Engineer: The site on this thioredoxin-like [2Fe-2S] ferredoxin sets exposed hydrophobic side chains on β-strands beside acidic loops. How does a binder cover the greasy part while leaving the nearby charges and backbone groups with water or a partner?

The target sequence is: MLFVEVCVGSSCHLKGAPEIVELLQKNIAENHLEDDIVLAGSFCAGKCNRVGVTITVGDTIYTGITKEGFKDFWCDTILPALEKSKEE

The starting minibinder, of 86 residues, is: QFLFYPVARQRERIKRILQRASKKERREFLRFFFNEVMEMARQKGGKRMARRMLRDMKEIFREVGKEKEWEESFSKVKEEIESLLQ

The predicted pose of the binder on its target:
Amino acid sequence: MLFVEVCVGSSCHLKGAPEIVELLQKNIAENHLEDDIVLAGSFCAGKCNRVGVTITVGDTIYTGITKEGFKDFWCDTILPALEKSKEE
Amino acid sequence: QFLFYPVARQRERIKRILQRASKKERREFLRFFFNEVMEMARQKGGKRMARRMLRDMKEIFREVGKEKEWEESFSKVKEEIESLLQ
């Protein structure tokens, strides 16, 4: 299974985090991945990117994720990481 | 945003996840879960919700036959959470 953590910390401009979580939840549901992806919130202090959302996928941190870039992130990052998580 | 709250609305999904998970994966699941519980307990008015999260998740671990893993995992984190809930 794959762990995906979305940073929702308070001190930077994390605008878009609720929309990114909503997009993650929608794509998980539409692809029937509810049992394969564990989505969690992170409450990191002060380390957030000023633009976009920080998302940890497995052990890798990705910064600057936006609503506009989400489809590419889902297809090019999340789905391949899910397949890799199944090889363990 | 609190993605494990409410635990009760995700009960059947969480049971399926935990039943399929390895011991390592169940431990990682608990690490994320307790992090959210701690943050919930720090929120104004969040102590009741954090207590409910703990109660409901403990019951799920019991139902999937992993009560020992719940009891033996993250003792320091659980103590910190208990301090926050006082």

Analyst: We can compare each variant with the reference, meaning the best design up to that point. Every structure and effect here is predicted, and none comes from a measurement.

Engineer: Binder E28, in helix 2, rests against target F3. Is E28F affinity-enhancing, affinity-reducing or neutral?

Analyst: Strongly affinity-reducing, by prediction. The variant has no reliable bound arrangement, so its contacts are unknown. Pairing two aromatic rings looks attractive, but this position may need a flexible side chain with a polar tip.

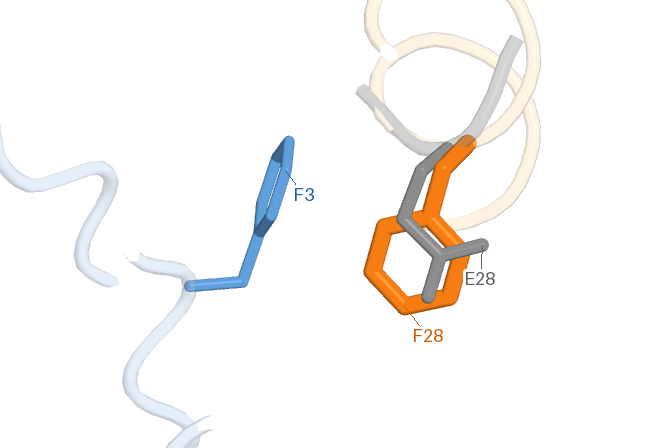
E28F overlaid on the reference pose near target F3, with the old side chain gray, the new one orange and target residues blue. Dashes in these pictures mark polar contacts in a single prediction; the text follows the consensus of the predictions, so the two can differ.

Engineer: Binder V7, in helix 1, has no lasting contact with the target. Does the V7P variant bind less well than the reference?

Analyst: Yes, it is predicted to bind far less well, with no dependable placement. Proline lacks a backbone NH and restricts the chain, so it may distort the helix or redirect the binder's preceding loop.

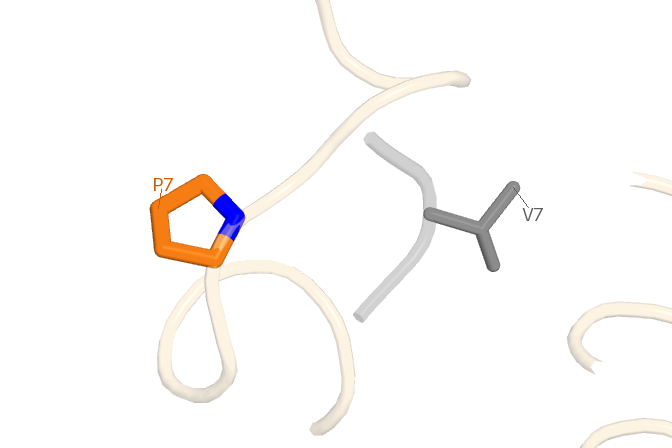
V7P overlaid on the reference pose, with no target residue near enough to draw.

Engineer: Binder R20, in helix 1, hydrogen-bonds to the backbone of target D35 and forms a salt bridge with target D36. Does R20I lose or gain affinity?

Analyst: It loses a great deal of predicted affinity, and its position on the target becomes uncertain. Isoleucine's side chain can supply neither interaction, which probably deprives the acidic loop of a partner.

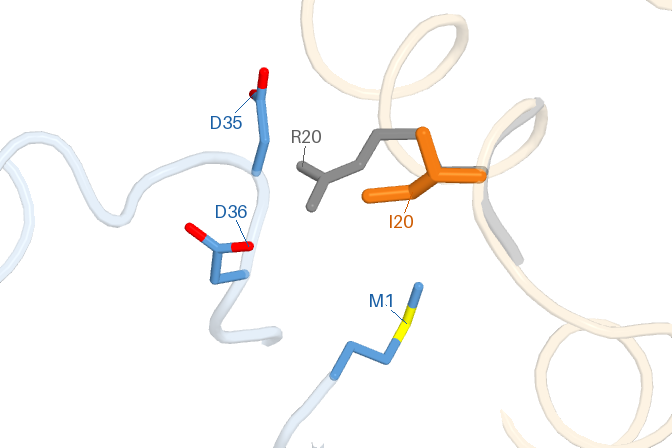
R20I overlaid on the reference pose beside target M1, D35 and D36.

Engineer: Binder E25, in helix 2, touches target M1 and hydrogen-bonds to its backbone. Quick check on E25L: gain, loss or wash?

Analyst: A large computed loss, without a trustworthy complex. Leucine might suit a methionine side chain, but the start of the target chain also has polar groups that may prefer glutamate.

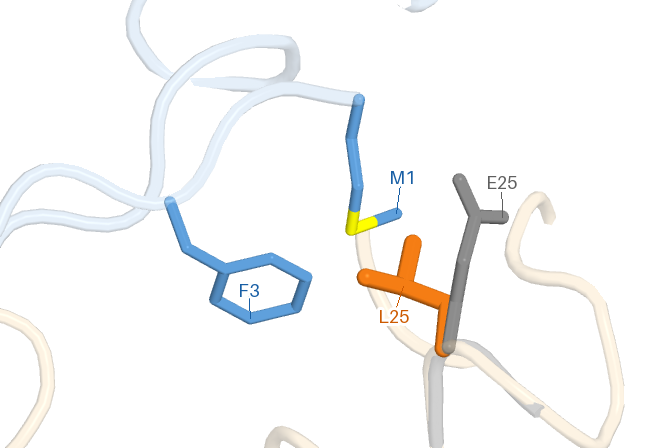
E25L overlaid on the reference pose beside target M1 and F3.

Engineer: Binder F32, in helix 2, lies across the target's strand residues F3, E5 and A40. Does F32W retain, exceed or fall short of the reference's binding?

Analyst: It falls far short in the prediction, and no clear binding mode emerges. The larger indole may not fit between the helix and the strands.

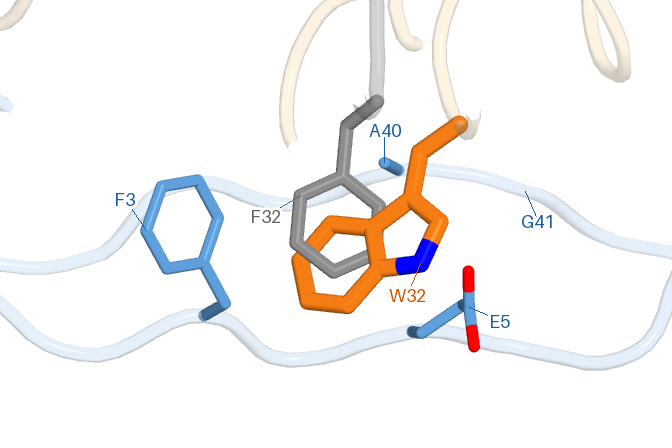
F32W with target F3, E5, A40 and G41.

Engineer: Back to binder E28 and its contact with target F3. Would you expect E28R to destabilise the complex?

Analyst: No, the complex is predicted to be greatly stabilised, and this variant becomes the reference. R28 still leans on target F3, and adds a hydrogen bond to the backbone of target G58 and a salt bridge with target D59. Its aliphatic stem probably covers the ring while its positive tip turns repulsion into attraction. Phenylalanine offers no such tip.

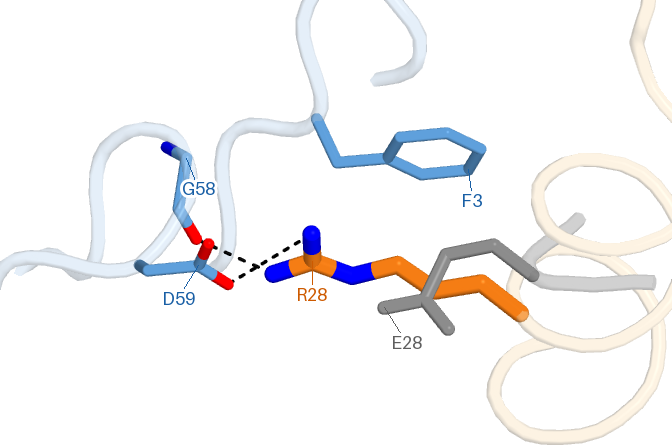
E28R with target F3, G58 and D59.

Engineer: With R28 carried forward, binder E25 sits against target M1 and F3. How would you categorise E25T?

Analyst: As sharply affinity-reducing in the model, with no credible bound geometry. Threonine is polar, but short and uncharged. Since leucine also fares badly, glutamate's reach and charge may both count.

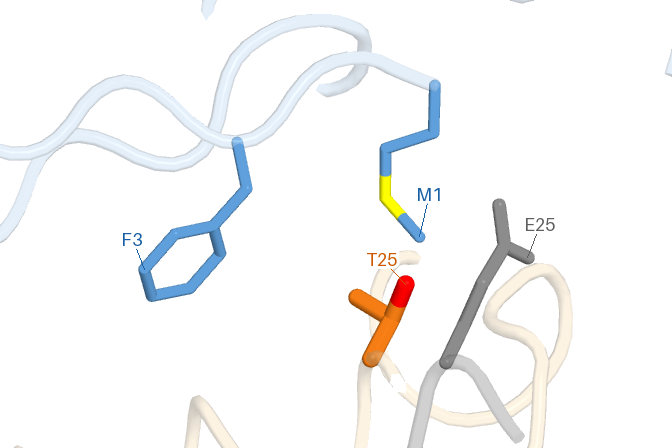
E25T with target M1 and F3.

Engineer: Binder R20 still engages the backbone of target D35 and the carboxylate of target D36. Does the R20H variant bind less well?

Analyst: Yes, much less well by prediction, and it cannot be placed with confidence. Histidine can hydrogen-bond, but it is shorter and mostly neutral. Together with R20I, this suggests a need for a long, positive side chain.

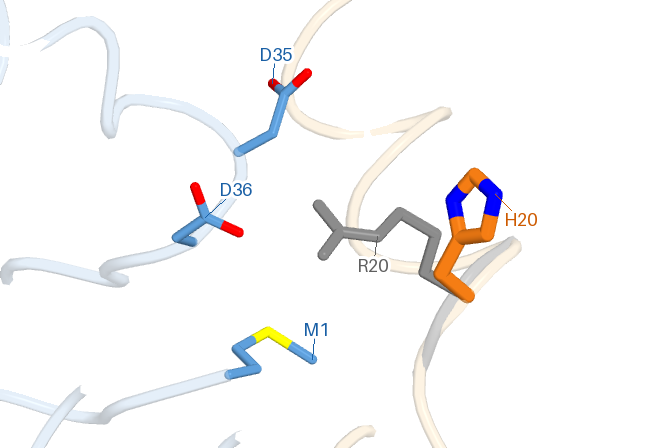
R20H with target M1, D35 and D36.

Engineer: Binder F32 still covers target F3, E5 and A40. Tell me whether F32R loses or gains affinity.

Analyst: It is expected to lose heavily, and its contacts remain unresolved. Although target E5 is acidic, arginine would probably have to shed water against target F3 and A40, a costly place for a charge.

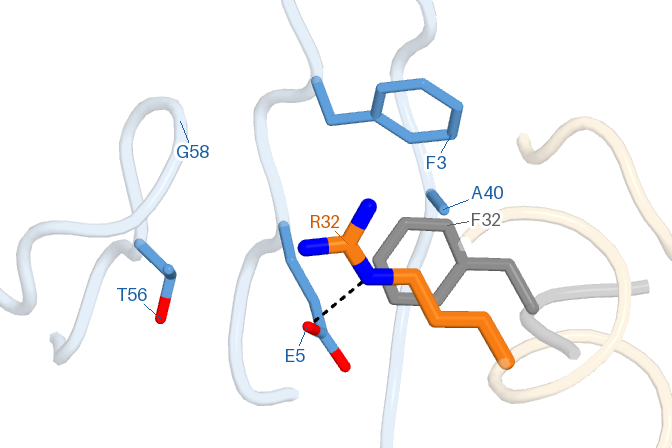
F32R with target F3, E5, A40, T56 and G58.

Engineer: Binder I17, in helix 1, nestles against target M1, D35 and V38. Is I17L a gain, a loss or a wash?

Analyst: A predicted loss. Leucine touches the same residues, so the contacts don't explain it. Moving the branch point outward may make the fit less snug.

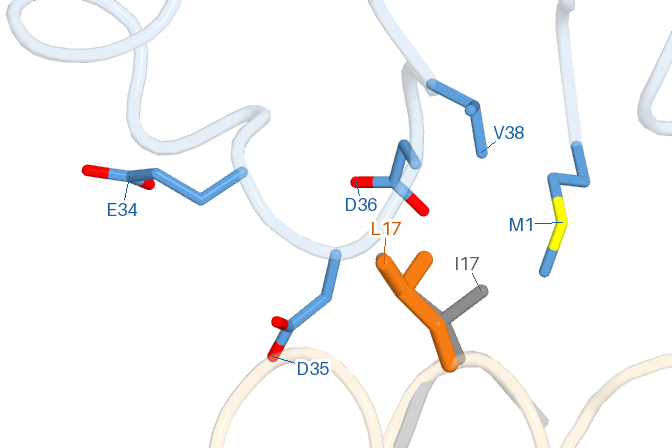
I17L with target M1, E34, D35, D36 and V38.

Engineer: Binder R13, in helix 1, lies along target E34 and hydrogen-bonds to the backbones of target E34 and I37. Does R13M match, exceed or fall short of the reference?

Analyst: Its modelled binding falls far short, with no convincing placement. Methionine keeps a long, flexible chain but cannot donate hydrogen bonds from it, so the target's backbone carbonyls probably lose their partner.

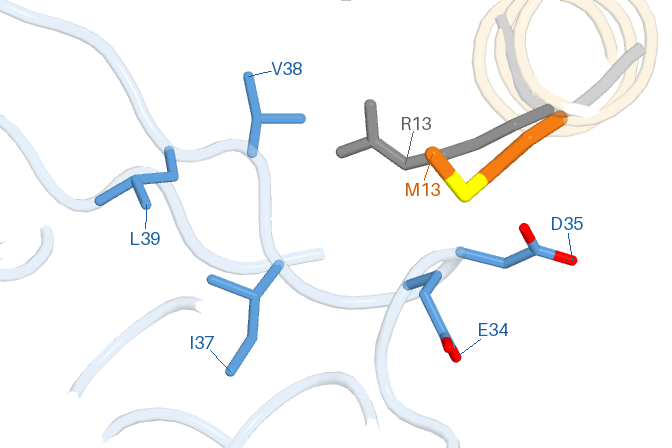
R13M overlaid on the reference pose beside target E34, D35, I37, V38 and L39.

Engineer: Binder Q1, in the opening loop, touches P18 and V21 on a target helix. Should Q1I destabilise the complex?

Analyst: No, predicted stability stays about the same, and the reference keeps Q1. Isoleucine holds those contacts and also reaches target V8. A chain end may be too mobile for extra hydrophobic contact to count for much.

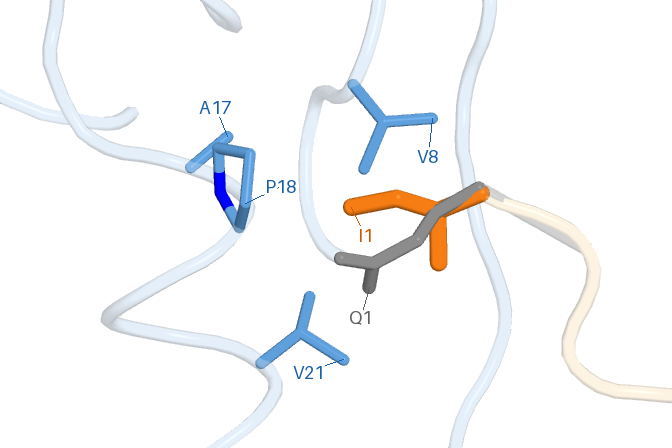
Q1I with target V8, A17, P18 and V21.

Engineer: Take binder F32 again, over target F3, E5 and A40. Categorise F32L: enhancing, reducing or neutral?

Analyst: Affinity-enhancing, as computed, so L32 joins R28 in the reference. Leucine touches the same target residues. Elsewhere, binder R28 and R31 gain salt bridges with target E5, and binder F4 meets target A40. Binder F2 leaves target F43, and binder I17 leaves target D35. A smaller hydrophobic residue may let the helix settle so that the arginines reach their partner, which would fit the poor showing of bulky tryptophan and charged arginine here.

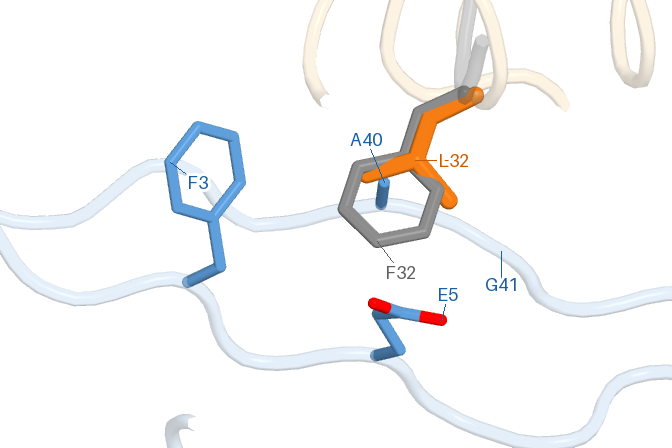
F32L with target F3, E5, A40 and G41.

Engineer: Binder Q19, in helix 1, makes no persistent target contact. Does the Q19R variant bind less well than this reference?

Analyst: No, about as well in the prediction, and it is not kept. R19 finds no steady partner either, though binder I17 regains target D35. Positive charge seems to need a specific partner to help.

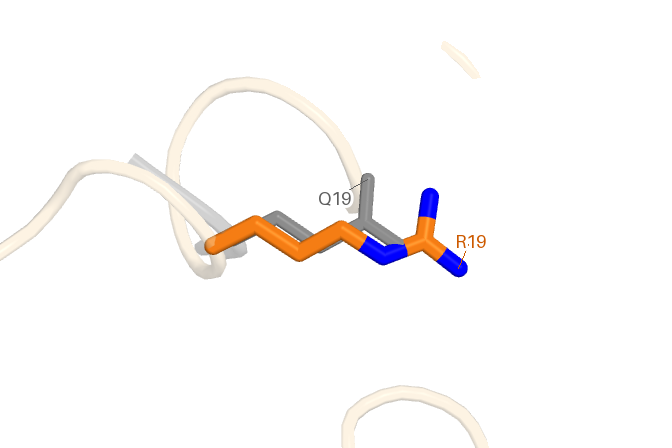
Q19R, with no target residue near enough to draw.

Engineer: Binder E36, in helix 2, hydrogen-bonds to the backbone of target G41 and rests on target F43. Does affinity rise or fall with E36H?

Analyst: Predicted affinity falls steeply. Yet histidine keeps both interactions and also presses against target G41. Binder R20 gains packing with target D35, and binder E25 a hydrogen bond to the backbone of target M1. However, binder L3 loses target L39, and binder R31 loses its salt bridge with target E5. The local contacts don't explain the drop, which may reflect a shift across the interface.

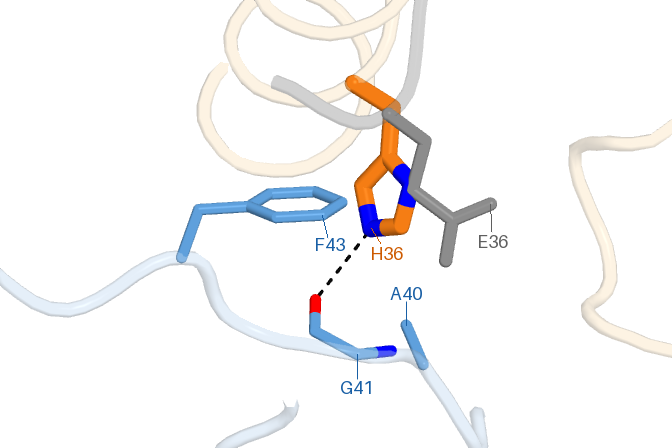
E36H with target A40, G41 and F43.

Engineer: Binder F29, in helix 2, sits against target F3 and V38. Quick check on F29Y: gain, loss or wash?

Analyst: A predicted wash, so F29 stays. Tyrosine keeps both contacts, while binder I17 picks up target D35 and binder E36 loses its hydrogen bond to target G41. The ring probably does the work, with the hydroxyl simply tolerated.

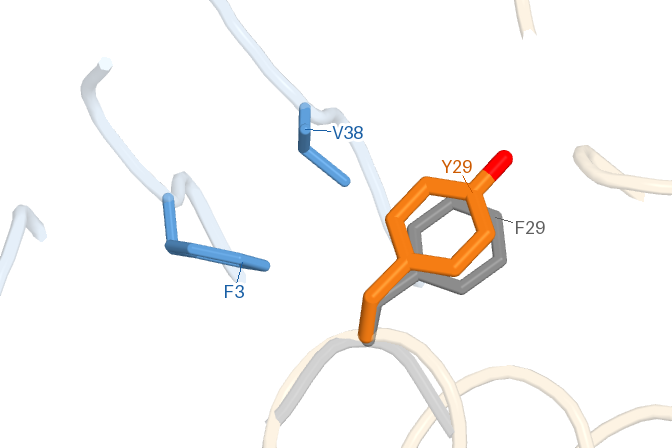
F29Y with target F3 and V38.

Engineer: In the reference, binder E36 still meets target F43 and the backbone of target G41. Determine whether E36R retains, exceeds or falls short of its binding.

Analyst: It falls far short, by prediction. Arginine makes no stable target contact, and packing is lost between binder L3 and target A40 and between binder R16 and target D35. Given the histidine result, glutamate's shape or charge seems to matter. The hydrogen bond alone is an unlikely explanation, since E36H keeps it and F29Y drops it without apparent cost.

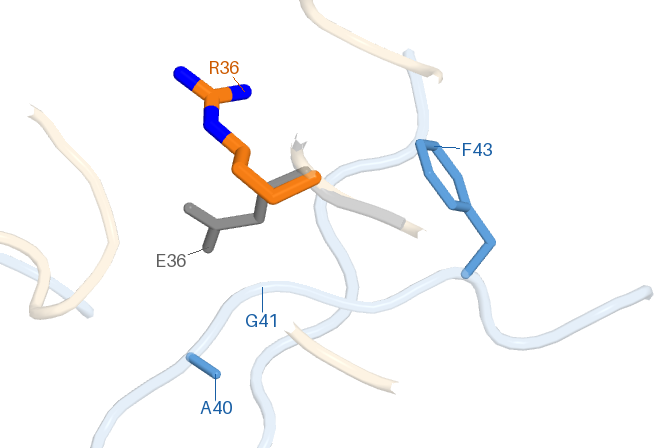
E36R with target A40, G41 and F43.

Engineer: Binder I17 now touches target M1 and V38. Would you expect I17V to destabilise the complex?

Analyst: No, modelled stability is about the same, and I17 stays. Valine keeps target M1 and trades target V38 for D35. Binder R13 loses its hydrogen bond to target I37, as does binder E36 to target G41. Valine shares isoleucine's β-branching and leucine doesn't, so shape may matter more than size here.

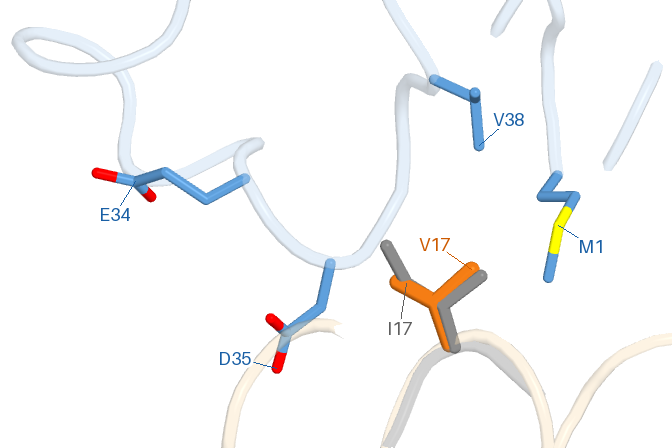
I17V with target M1, E34, D35 and V38.

Engineer: Which design comes out best overall?

Analyst: The one carrying E28R and F32L. It is predicted to bind far better than the start, with a confidently modelled interface.

Its sequence is: QFLFYPVARQRERIKRILQRASKKERRRFLRLFFNEVMEMARQKGGKRMARRMLRDMKEIFREVGKEKEWEESFSKVKEEIESLLQ

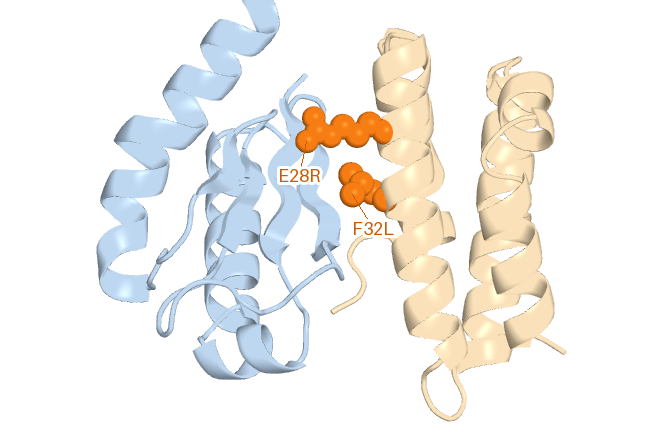
The whole final complex, with the target pale blue, the binder pale orange and the side chains from E28R and F32L as orange spheres.

Engineer: So what does this target want from a binder?

Analyst: The predictions favor a compact hydrophobic centre bordered by well-placed charges. On the binder, that centre takes leucine at 32, phenylalanine or tyrosine at 29, and isoleucine or valine at 17, covering the target patch around M1, F3, V38 and A40.

At the border, they favor binder arginines at 13 and 20 for the target's acidic loop and adjoining backbone, and at 28 for target E5, G58 and D59. Binder R16 and R31 also form salt bridges, though no variant tests them individually. Despite the target's acidity, glutamate is preferred at binder positions 25 and 36 over the alternatives tried.

They disfavor extra bulk or positive charge at binder position 32, leucine at 17, proline at 7, and hydrophobic replacements for the polar residues at 13, 20, 25 and 28. Added charge without a partner, or added hydrophobicity at the binder's first residue, brings no predicted benefit.